User: The target is Flagella cluster protein: METLGDGDGPIDVHDYRHGLKLLKETRETSHWANKRGYACPACGKPFEQLFISEKTDNTFTPSSVTPFCIRHEPDRILMFRH
The starting antibody Fv, numbered sequentially along each chain, is: VH: EVQLLESGGGLVQPGGSLRLSCAASGFTFSNYVMAWVRQAPGKGLEWVSLLISPVNITYYADSVKGRFTISRDNSKNTLFLQMNRLRVEDTAVYFCVRVDFYAGNAFDLWGRGTLVTVSS VL: DIQMTQSPSTLSASVGDRVTMTCRASQTVSDYFAWYQQKPGKAPKLLIYQASSLQSGIPSRFSGSGSGTEFTLTISSLQPDDVATYYCQQIYQGFTFGLGTKVEIK

In silico complex, binder last:
């Protein structure tokens, strides 16, 4: 099972576009579906969706709370929803 | 000494409002996911709300959605719960909790709780 | 919603006994599951996370097992300090707690 990212450096989602489907994008955010079953770099388990945000204040209302992992990068956060 | 300390509980009439506060100390508050859990007298535990930091994504249990608002002030290391249109069934001890996503999102630190009583 | 059923509701045992309590989820929660201890008048305390991992500072007589829908908390040798109510929690979809198992000394 391939892990998203190659260590502690920033994740370049362009390297994984063949297995990630862009669901929604704004100027500062993007939502991706994990089609290939990449493993989460934080916990090693497959994730369902990836949310990437450069904003300091985000609001969205998913239908339910699922398990998540958060990765902080210098100018953005990545939230892996499992 | 890592701790959470809730305040702002009290007696309020149905339809009223209260604002709970939770003072955090001994850890980097801005990096942690925080939540509220409540326990009615003699009853079990019920999750109320979750705030994912640093991006301030919020979640609410269906029983409180639209009436309660979770927020935080990182400069004061304080978590808040604004409770509006209170009902008798909201009577409970309210616990401030820290969520540890390295522990599978378990609630690894709990405050002592503050009692909210909603009664005529 | 995922329902969490704990059994037994009350468990009485002697000091030194091996004590086992169970929690059943109405659908799979994988290992997104935790156990908490709550003494009267106190806040809950995390015992076990990810179904089987012991939280730092918790005595090694506590252990958790299971995955999916069936989970067990075991106290290998019951001590007077273990008198409490124990709650399970699923973390797979929302945060649902069981109703608790109250542990008493005979």
């Amino acid at each position: 099972m391939e892990t998203l990212g190659d260590g502690d450096g920033p994740i370049d989602v362009h390297d994984y576009r063949h297995g990630l489907k862009l669901l929604k994008e704004t100027r500062e955010t993007s939502h991706w579906a994990n089609k290939r079953g990449y493993a989460c770099p934080a916990c090693g388990k497959p994730f369902e969706q990836l949310f990437i945000s450069e904003k300091t204040d985000n609001t969205f209302t998913p239908s339910s709370v699922t398990p998540f992992c958060i990765r902080h990068e210098p100018d953005r956060i990545l939230m892996f929803r499992h | 000494e890592v701790q959470l300390l809730e305040s702002g509980g009290g007696l309020v009439q149905p339809g009223g409002s209260l604002r709970l506060s939770c003072a955090a100390s001994g850890f980097t508050f801005s990096n942690y996911v925080m939540a509220w859990v409540r326990q009615a007298p003699g009853k079990g535990l019920e999750w109320v709300s979750l705030l994912i930091s640093p991006v301030n994504i919020t979640y609410y249990a269906d029983s409180v959605k639209g009436r309660f608002t979770i927020s935080r002030d990182n400069s004061k290391n304080t978590l808040f719960l604004q409770m509006n249109r209170l009902r008798v069934e909201d009577t409970a001890v309210y616990f401030c909790v820290r969520v540890d996503f390295y522990a599978g999102n378990a609630f690894d630190l709990w405050g002592r709780g503050t009692l909210v009583t909603v009664s005529s | 919603d995922i329902q969490m059923t704990q059994s037994p509701s009350t468990l009485s045992a002697s000091v030194g006994d091996r004590v086992t309590m169970t929690c059943r989820a109405s659908q799979t929660v994988s290992d997104y599951f935790a156990w908490y201890q709550q003494k009267p008048g106190k806040a809950p305390k995390l015992l076990i996370y990810q179904a089987s991992s012991l939280q730092s500072g918790i005595p090694s007589r506590f252990s958790g097992s299971g995955s999916g829908t069936e989970f067990t908390l075991t106290i290998s040798s019951l001590q007077p300090d273990d008198v409490a109510t124990y709650y399970c929690q699923q973390i797979y979809q929302g945060f649902t707690f069981g109703l608790g198992t109250k542990v008493e000394i005979k």

Expert: All structures and effects on binding described here come from computation, not experiment.

User: Is light Y92N deleterious to binding?

Expert: No, it is predicted to be advantageous, and becomes the running best. Both tyrosine and asparagine only graze target Val65, Thr66 and Pro67. The gains lie elsewhere: heavy Leu50 packs against target Phe68, and heavy Phe101 forms a backbone hydrogen bond with target Ile70. Losing a bulky ring may let the antibody settle differently.

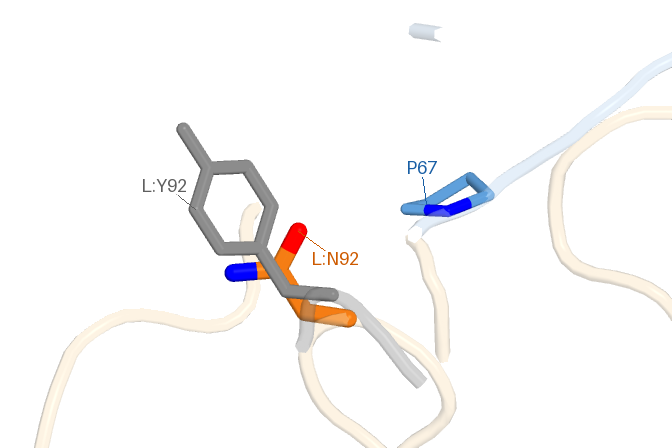
Light Y92N near target Pro67, with the old side chain gray, the new one orange and the target blue. Only one of the repeated predictions is pictured each time, with dashes for its possible hydrogen bonds; the text counts only contacts that most of the models share.

User: Suppose light Y32R were introduced. What would happen?

Expert: Binding would probably weaken greatly. Tyr32 rests against target Pro67, a favorable pairing of rings, while the arginine variant has no reliable modelled pose. Losing that flat surface may be the cause.

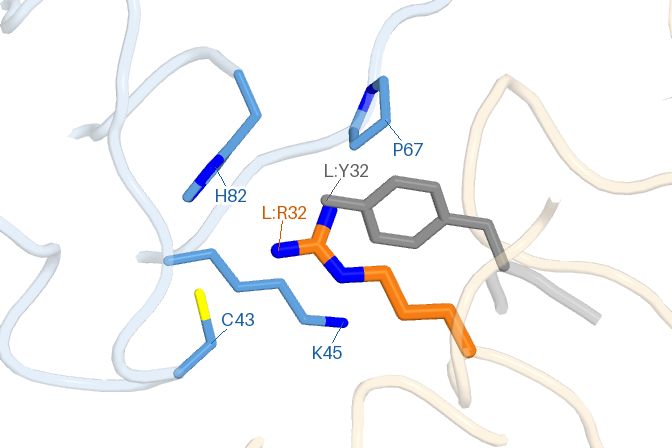
Light Y32R with target Cys43, Lys45, Pro67 and His82.

User: Do heavy V55P, Y102D and A103R with light Y32T make a weaker binder?

Expert: Yes, far weaker by prediction, and no convincing complex emerges. In the running best, heavy Val55 and Ala103 make backbone hydrogen bonds with target Asn58 and Phe68 respectively, and heavy Tyr102 lies against target Ala42 and Cys69. Proline lacks a backbone hydrogen to donate, and the light Tyr32 ring is gone again, but no single substitution can be blamed.

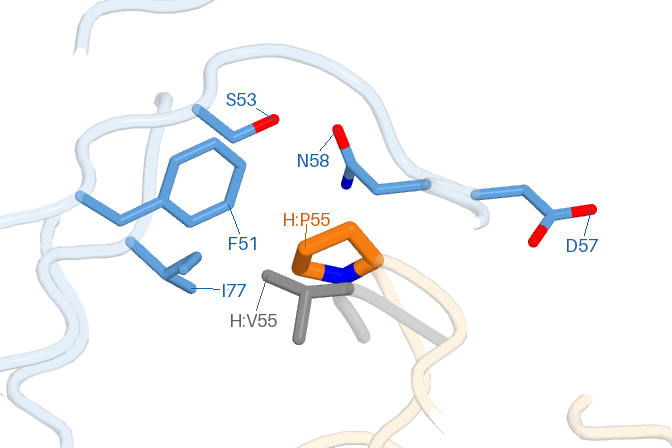
Heavy V55P overlaid on the earlier pose, near target Phe51, Asn58 and Ile77.

User: Are heavy N56Y, F101R and Y102P with light I91L deleterious?

Expert: Yes, severely so in the prediction, which cannot place the antibody with confidence. Heavy Asn56 and light Ile91 barely reach the target, but heavy Phe101 packs against target Ile70 and His72. Adding charge there and a proline next door could disturb its backbone bond to Ile70.

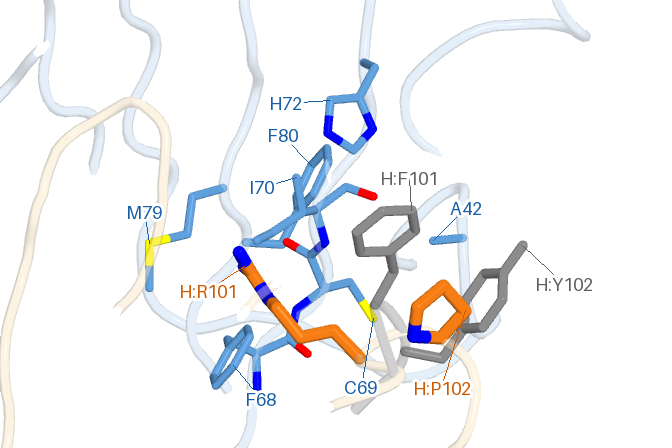
Heavy F101R and Y102P overlaid on the earlier pose, near target Ala42, Cys69, Ile70 and His72.

User: Suppose heavy F101S were made alone?

Expert: Binding would likely improve, and this becomes the running best. Serine gives up target His72 but keeps the packing and backbone bond with target Ile70, while heavy Tyr102 gains a hydrogen bond to the Ile70 backbone. The main chain seems to matter more here than the ring.

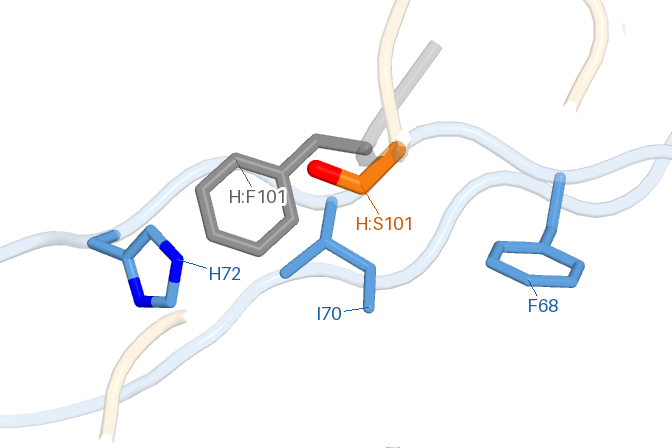
Heavy F101S with target Phe68, Ile70 and His72.

User: I wonder whether light Y32M makes this a weaker binder.

Expert: Yes, it is predicted to be much weaker. Methionine still contacts target Pro67, and heavy Ile52 and Ile57 even gain packing against target Ile70 and Phe51 respectively, so the contacts do not explain the loss. As with arginine, a flexible chain may be a poor replacement for tyrosine's rigid ring.

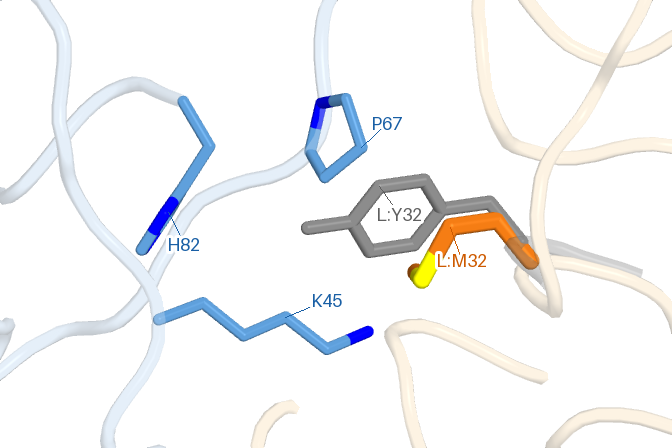
Light Y32M with target Lys45, Pro67 and His82.

User: Is the combination of heavy L50E, V55L, S101V and N105R deleterious?

Expert: Yes, strongly, according to a prediction that yields no dependable pose. Leu50 covers target Val65 and Phe68, and Asn105 packs against Phe68 and bonds to its backbone. Charges may suit that hydrophobic patch poorly, though the changes at Val55, beside target Ile77, and Ser101, beside target Ile70, could also contribute.

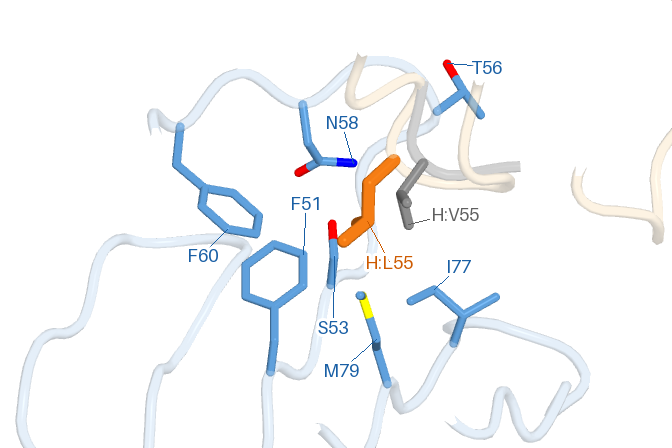
Heavy V55L overlaid on the earlier pose, near target Phe51, Asn58, Phe60 and Ile77.

User: What would happen with heavy L50Q and I57Y plus light Y32F and G94D?

Expert: Binding would probably fall sharply, and the pose becomes uncertain. Heavy Leu50 turns polar, heavy Ile57 grows where it meets target Phe60, and light Gly94 acquires a charge where its backbone pairs with target Val65. With so much changed, this step cannot show whether light Tyr32 needs its hydroxyl.

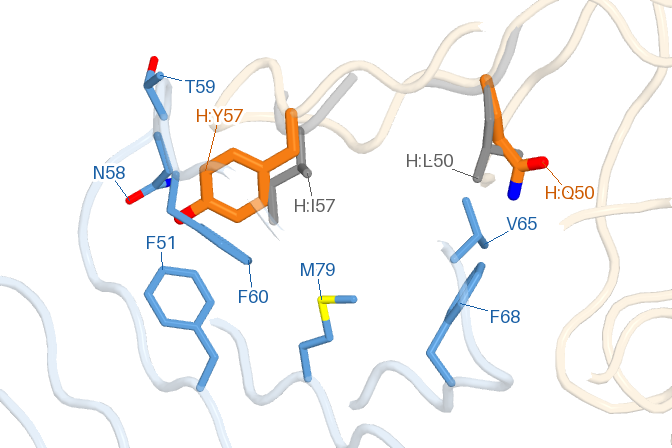
Heavy I57Y and L50Q overlaid on the earlier pose, near target Phe51, Phe60, Val65 and Phe68.

User: Would heavy T58I and Y59V with light I91V and G94S weaken it?

Expert: Not weaker; the prediction is stronger, and all are carried into the running best. Heavy Thr58 had no stable contact, whereas Ile58 pairs backbone to backbone with target Phe60. Light Ser94 keeps glycine's backbone bond with target Val65 and adds a hydrogen bond to that backbone. Heavy Val59 retains target Pro62 and Ser64 but loses Val65, light Val91 still just brushes target Pro67, and heavy Val55 stops packing against target Asn58. The added bonds plausibly outweigh the lost packing, though no substitution is isolated.

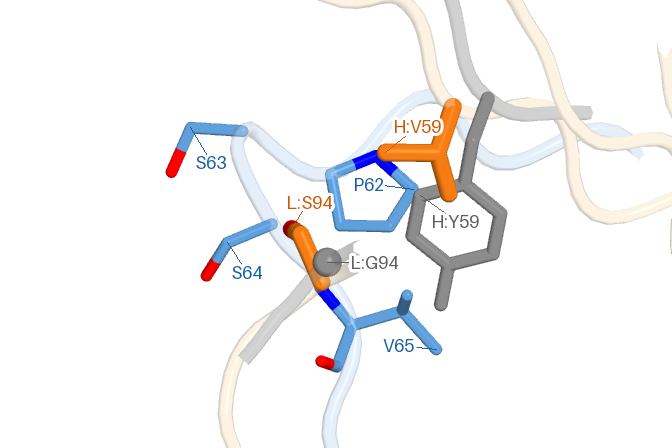
Heavy Y59V and light G94S with target Pro62, Ser63, Ser64 and Val65.

User: Are heavy S53N and S101H with light D31S and Q50L deleterious?

Expert: Yes, the predicted loss is large, with no trustworthy pose. Light Asp31 forms a salt bridge with target Lys45, which serine cannot replace. Heavy Ser53 and light Gln50 make only marginal contact. Histidine changes the packing partner of target Ile70, but phenylalanine fitted there earlier, so size alone is a doubtful explanation.

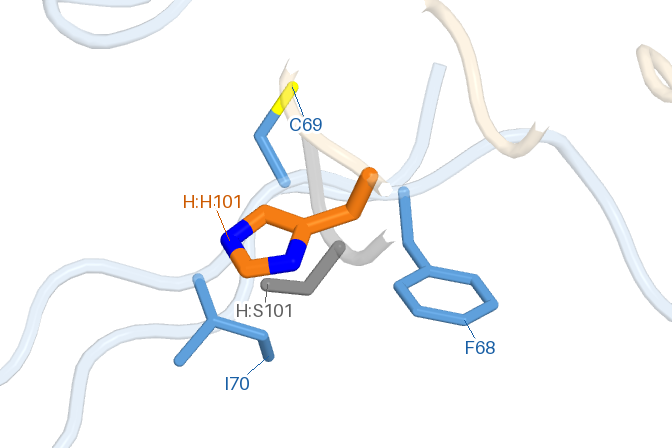
Heavy S101H with target Phe68, Cys69 and Ile70.

User: Suppose heavy N31Y, Y32S and Y102R were introduced with light F95Y?

Expert: Binding would likely improve, making this the running best. Heavy Tyr31 packs against target His72 as asparagine did, perhaps with a broader face, and light Tyr95 preserves the contact with target Val65. Heavy position 32 has no stable contact either way. Heavy Arg102, like the tyrosine by this stage, only skims target Ala42, Cys69 and Ile70, and now Cys43 too. These similar contacts leave the gain largely unexplained.

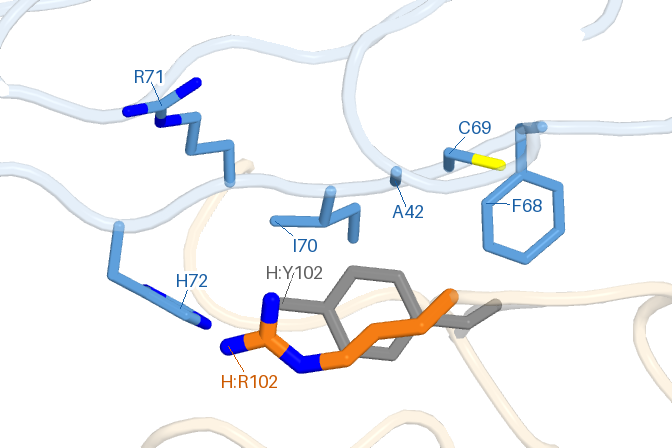
Heavy Y102R with target Ala42, Cys69, Ile70 and Arg71.

User: Might heavy S53R, I58L and S101G with light S94Y make it a weaker binder?

Expert: Yes, a far weaker one is expected, with no settled pose. Heavy Ile58, heavy Ser101 and light Ser94 hold the backbone of target Phe60, Ile70 and Val65 respectively. Glycine could loosen its loop and tyrosine could crowd Val65, but their effects cannot be separated from the rest.

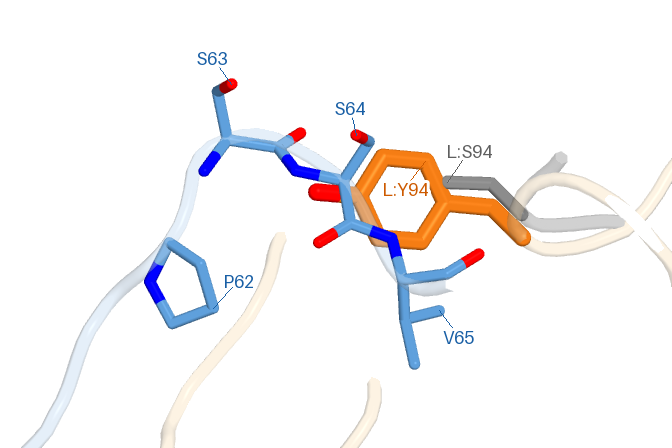
Light S94Y overlaid on the earlier pose, near target Pro62, Ser63, Ser64 and Val65.

User: Are heavy P54H and V55I with light N92W and Y95V deleterious?

Expert: Yes, they are predicted to be very damaging, and the modelled complex is unreliable. Heavy Pro54 sits against target His72 and Ile77, and heavy Val55 against target Phe51 and Ile77, so larger residues may not fit. The light chain also regains bulk at 92, where shrinking helped, and loses the ring over target Val65.

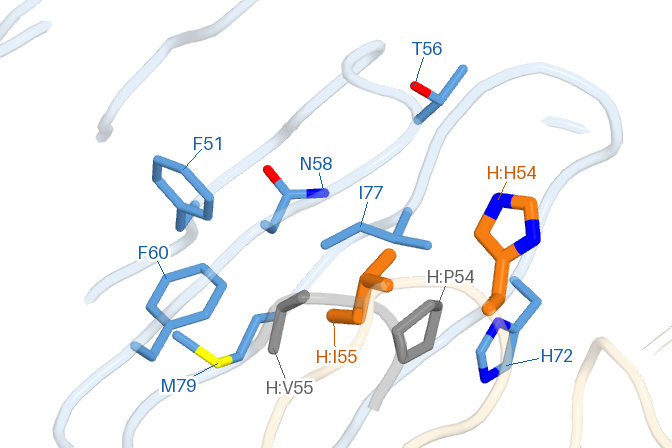
Heavy V55I and P54H with target Phe51, His72, Ile77 and Met79.

User: What would heavy S101A and N105Y with light S94N and Y95R do?

Expert: Binding would probably weaken a great deal, with no credible pose. Heavy Ser101 and Asn105 bond to the backbone of target Ile70 and Phe68, while light Ser94 and Tyr95 hold target Val65. Larger side chains at 105 and 94 could upset those bonds, and arginine puts charge beside valine, though the individual costs are unknown.

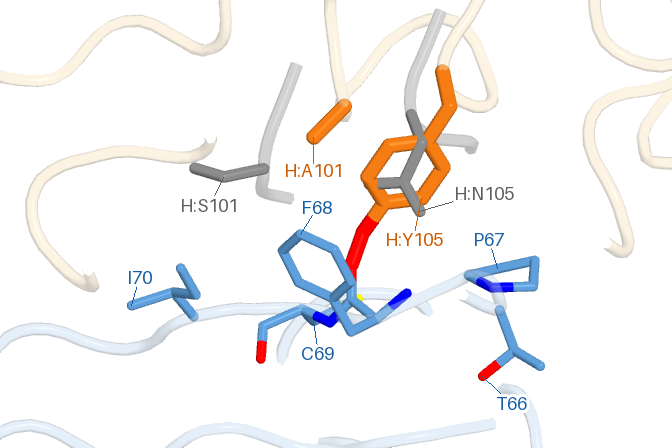
Heavy N105Y and S101A with target Pro67, Phe68, Cys69 and Ile70.

User: I wonder whether heavy N105E alone weakens binding.

Expert: Yes, greatly, in the prediction. Glutamate keeps the packing and hydrogen bond with target Phe68 and also reaches target Pro67, so contacts alone do not account for it. A longer, charged side chain may be costly to bury against these nonpolar residues.

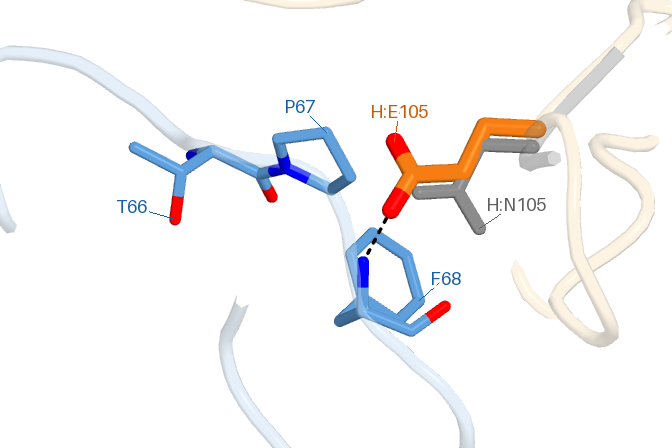
Heavy N105E with target Thr66, Pro67 and Phe68.

User: Which design is best overall?

Expert: The one carrying heavy N31Y, Y32S, T58I, Y59V, F101S and Y102R with light I91V, Y92N, G94S and F95Y. It is predicted to bind far better than the start, with a confidently modelled interface.

Its sequence is: VH: EVQLLESGGGLVQPGGSLRLSCAASGFTFSYSVMAWVRQAPGKGLEWVSLLISPVNIIVYADSVKGRFTISRDNSKNTLFLQMNRLRVEDTAVYFCVRVDSRAGNAFDLWGRGTLVTVSS VL: DIQMTQSPSTLSASVGDRVTMTCRASQTVSDYFAWYQQKPGKAPKLLIYQASSLQSGIPSRFSGSGSGTEFTLTISSLQPDDVATYYCQQVNQSYTFGLGTKVEIK

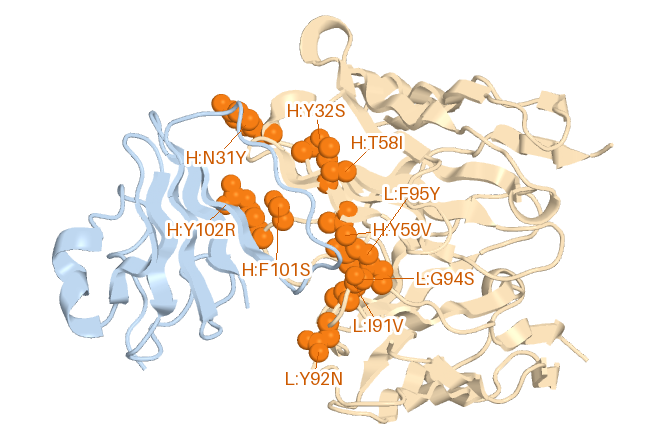
The final complex, with the target pale blue, the binder pale orange and side chains that differ from the start as orange spheres.

User: What does this target want from a binder?

Expert: The predictions favor hydrogen bonds to its backbone, surrounded by hydrophobic packing. Heavy Asn56 and Ile58 bond to target Phe60, light Ser94 to Val65, heavy Asn105 to Phe68 and heavy Ser101 to Ile70. Nonpolar heavy residues at 33, 50, 52, 54, 55, 57 and 59 cover target Phe51, Phe60, Pro62, Val65, Phe68, Ile77 and Met79. Tyrosines at heavy 31, light 32 and light 95 meet target His72, Pro67 and Val65, and acidic light Asp31 pairs with target Lys45.

Single substitutions give the firmest guidance: the predictions favor tyrosine over arginine or methionine at light 32, asparagine over glutamate at heavy 105, and the smaller polar residues over the original rings at light 92 and heavy 101. More tentatively, since the evidence comes from combined substitutions, they favor keeping the salt bridge and avoiding charge or extra bulk against the hydrophobic patches.